# Shaping a minibinder against a VapC family toxin

The target is a VapC family toxin from a type II toxin-antitoxin system of Salinibacter sp., and the sequence shown may be just one domain. Its binding site spans helices and adjoining loops, mixing nonpolar patches and exposed backbone with polar and acidic side chains.

Target sequence: MKLLLDTYTLIYALARPDDLKEPAQTELADPENEVFFTPANVWEIEIKVSIGKLERPATDVVRAAQSSFTELLISSAHAATAGQLPMHHRDPFDRVIIAQGQEEGCTIVTPDDKFPLYDVDVIDG

Starting binder, 90 residues: MARSRRSRSLLGAAREIFRRYKRGEHPPEEVAALVQRVMAAFRRNPKRTRREIERLSRWLEEHADELDEVLLIVVKYGLWRLRRLIRQSQ

Modelled complex:
Amino acid sequence: MKLLLDTYTLIYALARPDDLKEPAQTELADPENEVFFTPANVWEIEIKVSIGKLERPATDVVRAAQSSFTELLISSAHAATAGQLPMHHRDPFDRVIIAQGQEEGCTIVTPDDKFPLYDVDVIDG
Amino acid sequence: MARSRRSRSLLGAAREIFRRYKRGEHPPEEVAALVQRVMAAFRRNPKRTRREIERLSRWLEEHADELDEVLLIVVKYGLWRLRRLIRQSQ
């Protein structure tokens, strides 16, 4: 499978992987799976650090992700799809992640209850 | 004659990665290659591989303050993944 991590799952995978739910732990460990992260994760982390909602060591997670996972770049097609999604989820970072999952055939690893409302496969994170 | 012994042990390979990173070399593919090498070794000799994983774990704990923080995160993730695969393959 091609796995795409939401921002929560990315942080926990690299900081406290045992705190993820069992489906996420199983699939992250499986060598048959490709694991992706997205600039949307990076953008959300950096904003939250800037506004004091995350502490500065969270940026080490971003750098570790560049060595541990594959970056799935955001295209204009992803951005267009994100803008056109039904309004179940209003968070622009999460809408980009959903759009990337749909366009690239990824399964999204996330604890967020709104992701399954879209036409995308989801693993509980 | 015994030149490959250090490069074949998990602890020796991991220490070499940290040493090269400290010198400004950025070996992103080497951690992934090391994980694959360890999984192949586990299939051949599970008991020895478990001992090597534990030896690396102890070394990381003893030297954590001396190691690059980002690379420490990367190696710990790889180690967590290895331990989980080993438990699942029993």

The binder initially lays helix 5 across the site, from Val70 near the target's Asp60 to Leu85 near the target's Pro31. All structures and binding outcomes here are computed predictions, not measurements. Each step makes replacements in the working design, the best binder so far.

## Helix 3 and the contact face of helix 5

The first step is R43K, at a binder arginine in helix 3 with no stable target contact. Predicted binding holds steady. Lysine makes no lasting contact either, which probably explains the indifference, and Arg43 stays.

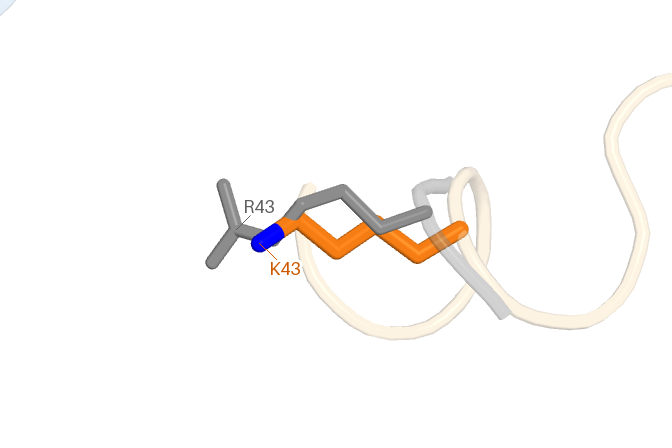
R43K, with the old side chain gray and the new one orange; target residues, blue in close-ups, are too distant to be drawn. Throughout, dashed lines are the polar contacts of just the one model drawn; the discussion ignores those that don't recur across predictions.

Next comes V74I+R84K. The binder's Val74 rests against target Ala64 and Ser67, while its Arg84 forms a salt bridge with target Glu22, hydrogen bonds to Gln25 and Thr26, and touches Ala29. The interaction is expected to be essentially unaffected. These conservative replacements preserve everything except the Thr26 bond, and neither is kept.

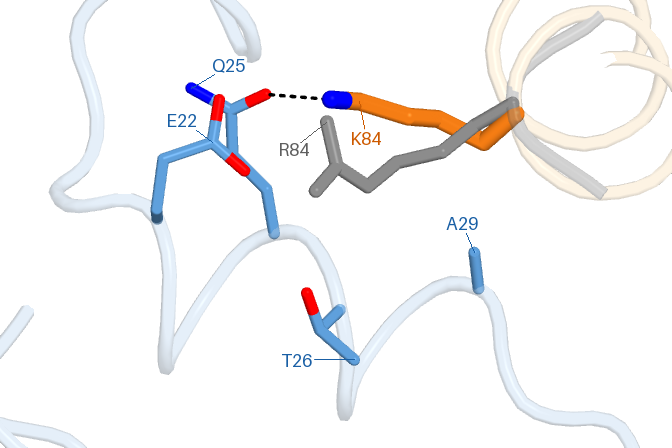
R84K with target Glu22, Gln25, Thr26 and Ala29.

V74A shortens that same valine over target Ala64 and Ser67. In the model, this variant performs worse than the working design. Alanine reaches only Ala64, and although the binder's Glu29 and Val31 gain hydrogen bonds elsewhere, the lost packing seems to matter more. Val74 stays.

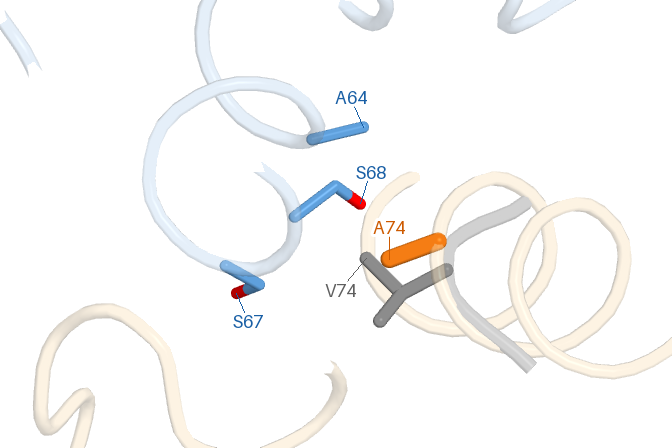
V74A with target Ala64, Ser67 and Ser68.

R81N replaces a binder arginine that hydrogen bonds to the backbone of target Leu28 and Ala29. The predicted change in binding is a decrease. Asparagine keeps only the Leu28 bond, plausibly because it is shorter. The binder's Leu85 also leaves target Ala29, and its Glu69 sits close to the similarly charged target Asp60. Arg81 stays.

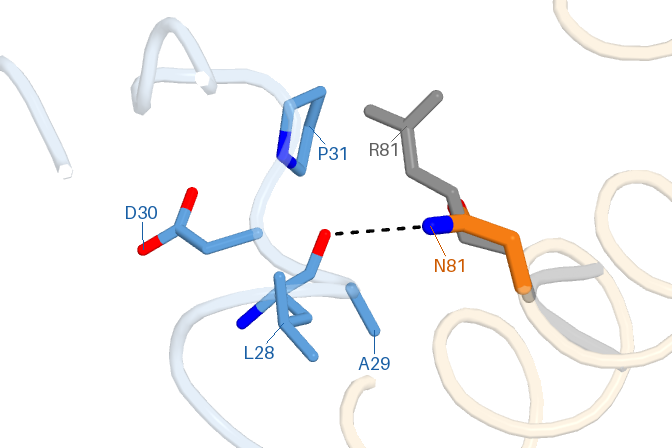
R81N with target Leu28, Ala29, Asp30 and Pro31.

R81K exchanges the same backbone-bonding arginine for lysine. Introduced into this binder, it has little effect on predicted binding. Lysine lies against target Ala29 without either hydrogen bond, suggesting that length or positive charge matters more than those particular bonds. The working design is unchanged.

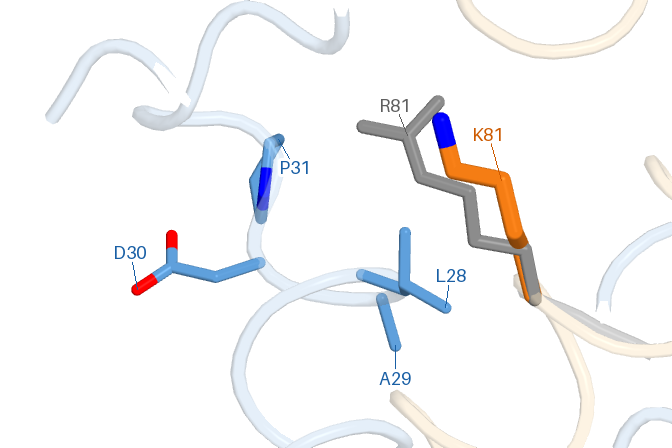
R81K with target Leu28, Ala29, Asp30 and Pro31.

V74I+W80M+R84H revisits the binder's Val74 and Arg84 and also replaces Trp80, which covers target Pro17, Gln25 and Leu28 and hydrogen bonds to Asp18. With these in place, the binder is predicted to fall far short of the working design. No reliable bound arrangement emerges. Losing the broad tryptophan ring is a plausible cause, but its effect cannot be separated from the others. All three are discarded.

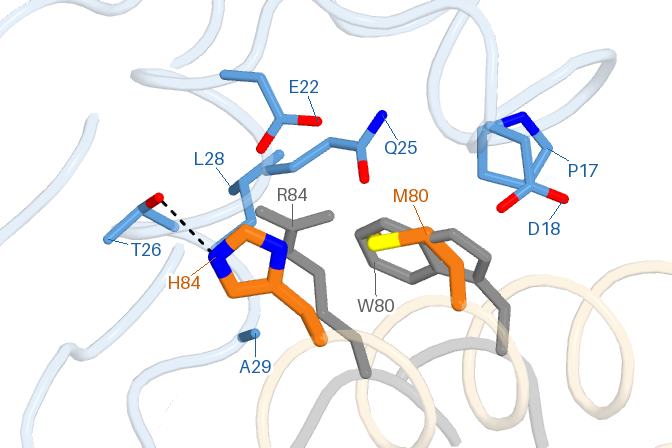
W80M+R84H with target Pro17, Asp18, Glu22, Gln25, Thr26, Leu28 and Ala29.

## The flanks of the contact face and the scaffold

E69S+R84V changes the binder's Glu69, which grazes target Asp60, and Arg84, with its polar links to target Glu22, Gln25 and Thr26. Predicted binding improves, and both replacements are carried forward. Ser69 hydrogen bonds to target Asp60, Val84 rests on target Ala29, and the binder's Gln88 now bonds to target Thr26. Trading an acid near another acid for a hydrogen bond donor may help, although neither replacement is tested alone.

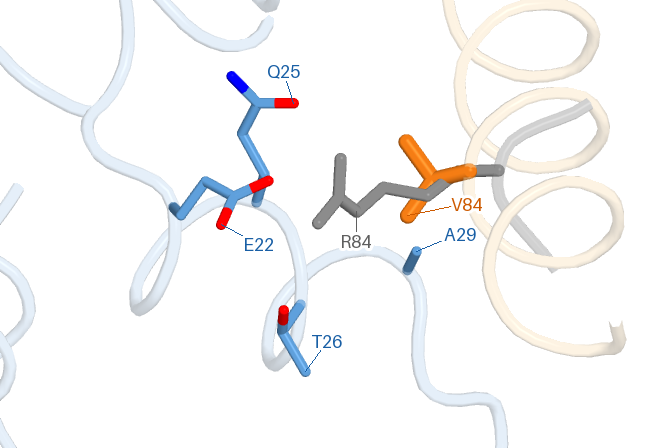
R84V with target Glu22, Gln25, Thr26 and Ala29.

R15E+P27A+V38A alters binder residues in helix 2, a loop and helix 3, none in sustained contact with the target. Under this variant, the modelled interaction is favored, and all three join the working design.

The new residues make no lasting contacts themselves, yet helix 3 engages: its Glu29 meets target Ser67, its Gln36 bonds to the backbone of target Pro31, and its Met39 touches target Ala29. Meanwhile Ala29 loses its hydrogen bond from binder Arg81 and its contact with Leu85. The benefit is probably indirect, through the placement of helix 3, and cannot be assigned to one replacement.

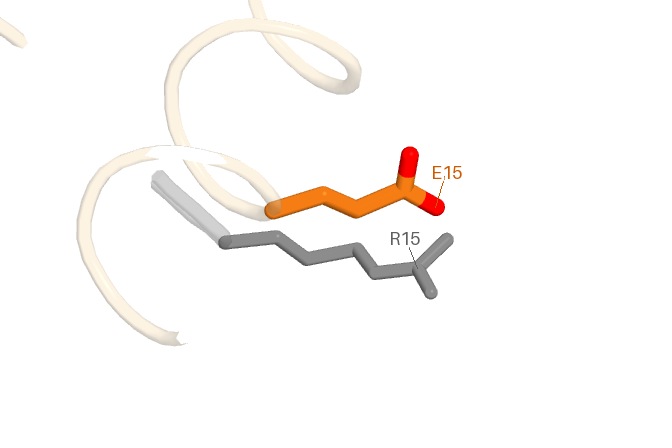
R15E, with the old binder laid onto the new pose and no target residue near enough to draw.

## The aromatic center

A32Q+Y77F+W80V replaces the binder's Ala32, which skims target Ser67 and Ser68, its Tyr77, which lies against target Ala13, Leu14, Ser68 and Phe69, and its Trp80, over the target patch around Pro17. Against the target, this variant is predicted to perform far worse, and it is dropped. The model finds no dependable placement, so there are no contacts to interpret. As before, removing Trp80 is a suspect without being isolated.

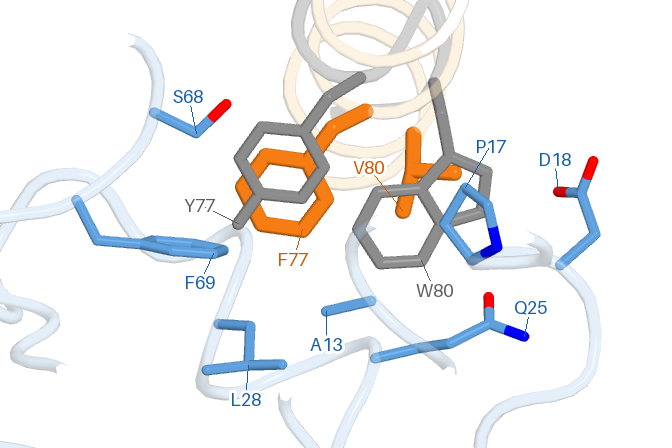
Y77F+W80V with target Ala13, Pro17, Asp18, Gln25, Leu28, Ser68 and Phe69.

Y77F alone removes just the hydroxyl from that tyrosine. The computed change in binding is negligible. Phenylalanine still covers target Ala13, Leu14 and Phe69, though not Ser68, and binder Val70 loses target Ala64. The ring seems to do most of the work, which points to the other replacements, or their combination, in the previous step. Tyr77 stays.

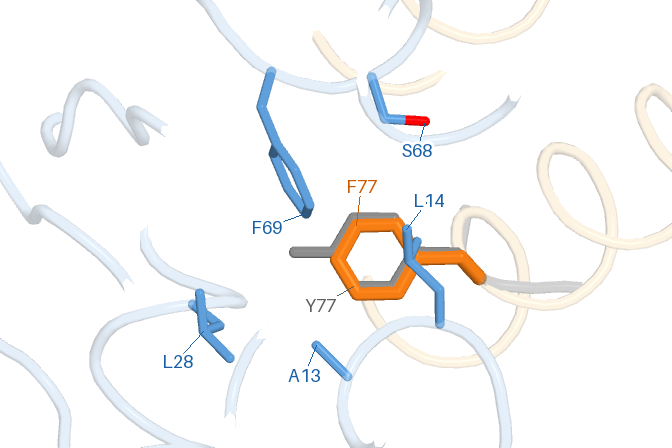
Y77F with target Ala13, Leu14, Leu28, Ser68 and Phe69.

## Around the target's Pro31 loop

M39A trims a methionine in binder helix 3 that touches target Ala29 and Pro31. Introduced here, it improves predicted binding and is kept. Ala39 retains the Pro31 contact, while the binder's Arg81 regains its bond to the Ala29 backbone and its Leu85 settles against Ala29 again. Methionine may have been crowding helix 5 away from this spot.

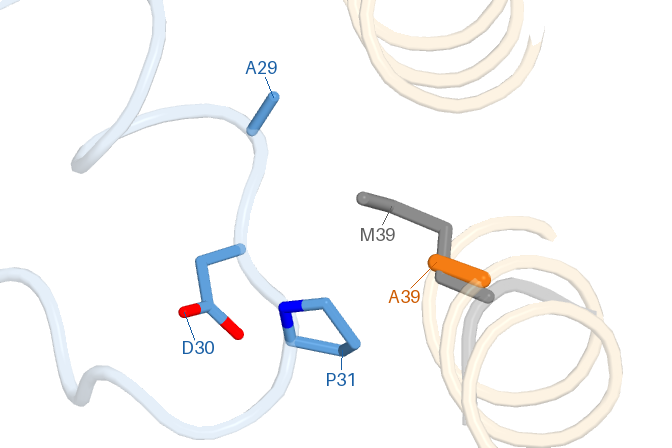
M39A with target Ala29, Asp30 and Pro31.

L85F enlarges the binder leucine that sits on target Ala29 and Pro31. With it in place, the binder is predicted to underperform the working design by a wide margin. Phenylalanine touches only Pro31. Binder Tyr77 gains target Ser68, but Gln36 and Glu29 of helix 3 lose target Pro31 and Ser67. The rigid ring probably fits poorly where the two helices meet the target, and Leu85 stays.

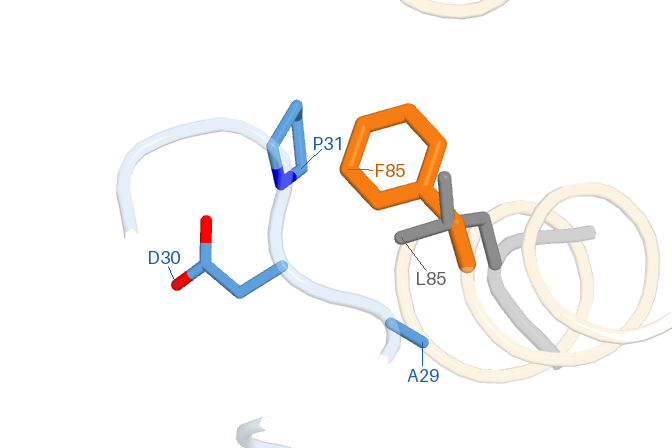
L85F with target Ala29, Asp30 and Pro31.

R81L puts a nonpolar side chain where the binder's arginine bonds to the backbone of target Leu28 and Ala29. Modelled binding deteriorates. Leucine touches Ala29, but binder Gln36 loses target Pro31 and binder Leu85 loses Ala29. Since lysine was tolerated and asparagine was not, this position appears to prefer a long, positive side chain. Arg81 remains.

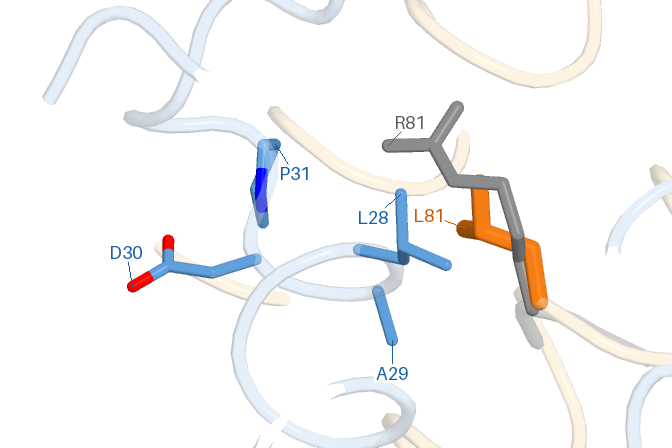
R81L with target Leu28, Ala29, Asp30 and Pro31.

P28M+A40L changes two residues of binder helix 3 that only brush target Ser67 and Pro31, respectively. The interaction is expected to be about the same. Met28 remains peripheral, Leu40 settles onto target Pro31, and binder Tyr77 gains target Ser68 while binder Glu29 loses Ser67. These small shifts may cancel, and neither replacement is kept.

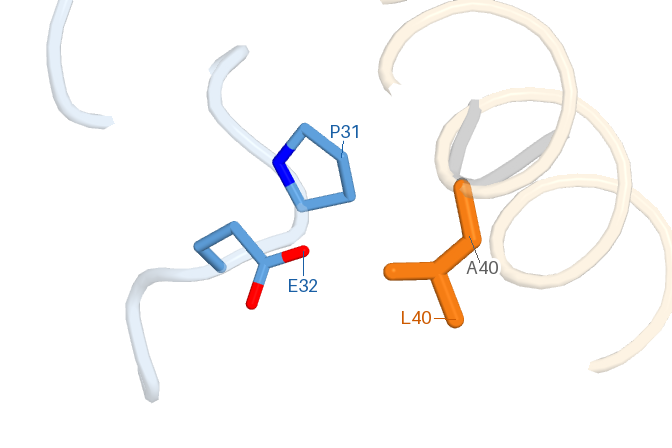
A40L with target Pro31 and Glu32.

Q36W+A39F replaces two binder residues that touch target Pro31, with Gln36 also bonding to its backbone. This variant performs worse in the model and is set aside. Trp36 touches the proline without the hydrogen bond, and Phe39 finds no stable contact. Binder Glu29 loses target Ser67, and binder Arg43 loses contacts acquired since the first step: a salt bridge with target Asp30 and packing against Pro31. The added bulk may displace helix 3.

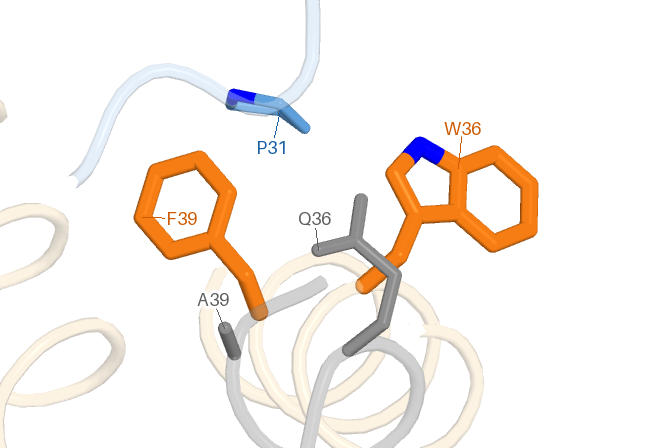
Q36W+A39F with target Pro31, the old binder laid onto the new pose.

## Beside the target's Ser68 and Phe69

Y77I+V84S replaces the binder's Tyr77, on target Ala13, Leu14 and Phe69, and its Val84, on target Ala29. The predicted change in binding is a large decrease. Ile77 reaches only Leu14, Ser84 scarcely meets Ala29, and the binder's Glu29 and Arg43 lose their contacts, although its Ile73 and Trp80 gain some. Reduced nonpolar coverage at either replaced position could be responsible. Neither replacement is kept.

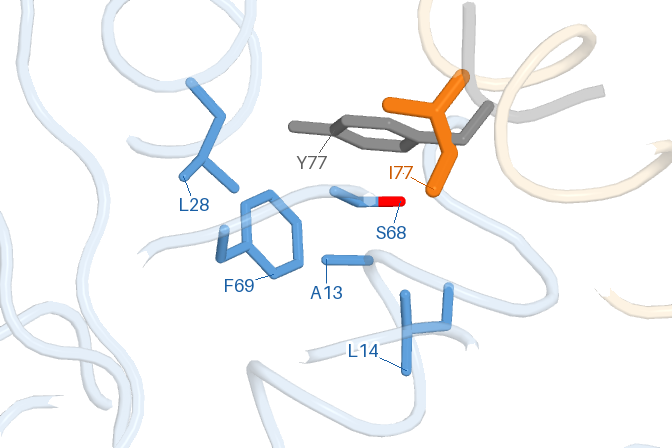
Y77I with target Ala13, Leu14, Leu28, Ser68 and Phe69.

A32W+R83K changes the binder's Ala32, lightly touching target Ser67 and Ser68, and its Arg83, salt-bridged to target Asp18. Together they impair predicted binding and are dropped. Lys83 keeps the salt bridge, while Trp32 lies against target Ser68 and Phe69 and bonds to the Ser68 backbone. However, binder Gln36 lets go of target Pro31, a loss that may outweigh those gains.

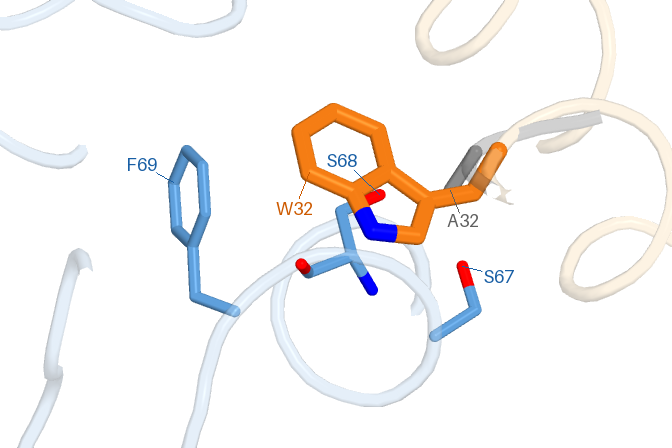
A32W with target Ser67, Ser68 and Phe69.

A32L changes only that alanine beside the target's serines. With leucine in place, the binder is expected to underperform the working design. Leu32 presses against target Ser68, but the binder's Glu29 and Gln36 lose target Ser67 and Pro31. As with tryptophan, a larger side chain seems to gain local contact at the expense of the rest of helix 3. Ala32 stays.

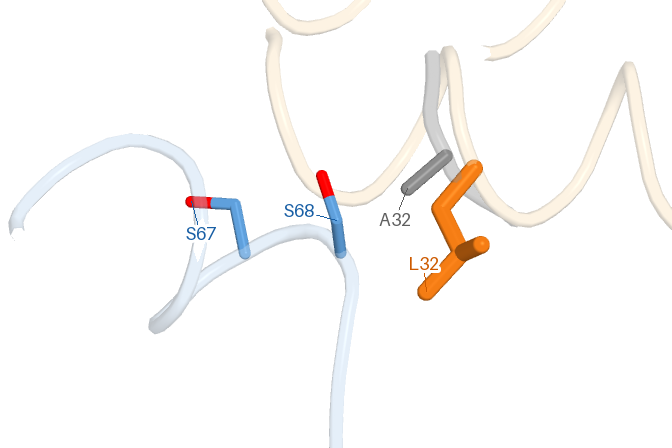
A32L with target Ser67 and Ser68.

## The whole interface

The best design overall carries R15E+P27A+V38A+M39A+E69S+R84V. It is predicted to bind far better than the starting binder, with a confidently modelled interface.

Final sequence: MARSRRSRSLLGAAEEIFRRYKRGEHAPEEVAALVQRAAAAFRRNPKRTRREIERLSRWLEEHADELDSVLLIVVKYGLWRLRVLIRQSQ

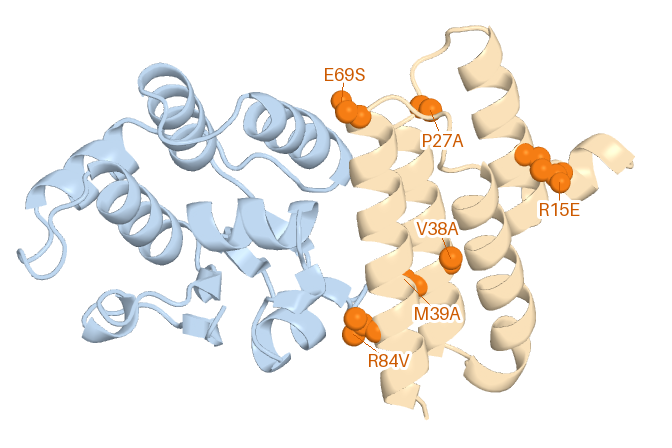
The final complex, with the target pale blue, the binder pale orange and side chains that differ from the start as orange spheres.

The predictions favor a nonpolar stripe on binder helix 5. Val70, Ile73 and Val74 cover the area around target Ala64, an aromatic ring at 77 spans target Ala13, Leu14 and Phe69, and Trp80 lies beside target Pro17. Binder position 81 suits a long, positive side chain, and 85 suits leucine. Serine at 69, facing target Asp60, and valine at 84 are favored as a pair.

On binder helix 3, the predictions favor alanine at 32 and 39, apparently leaving room for Gln36, Arg43 and helix 5 to reach the target from Ala29 to Pro31. They argue against bulk at 32 or 39, phenylalanine at 85, alanine at 74, and shorter, neutral residues at 81. Removing the ring at 77 or 80 also looks risky, though it is tested only alongside other replacements. On this surface, an added contact seems worthwhile only if both helices stay seated.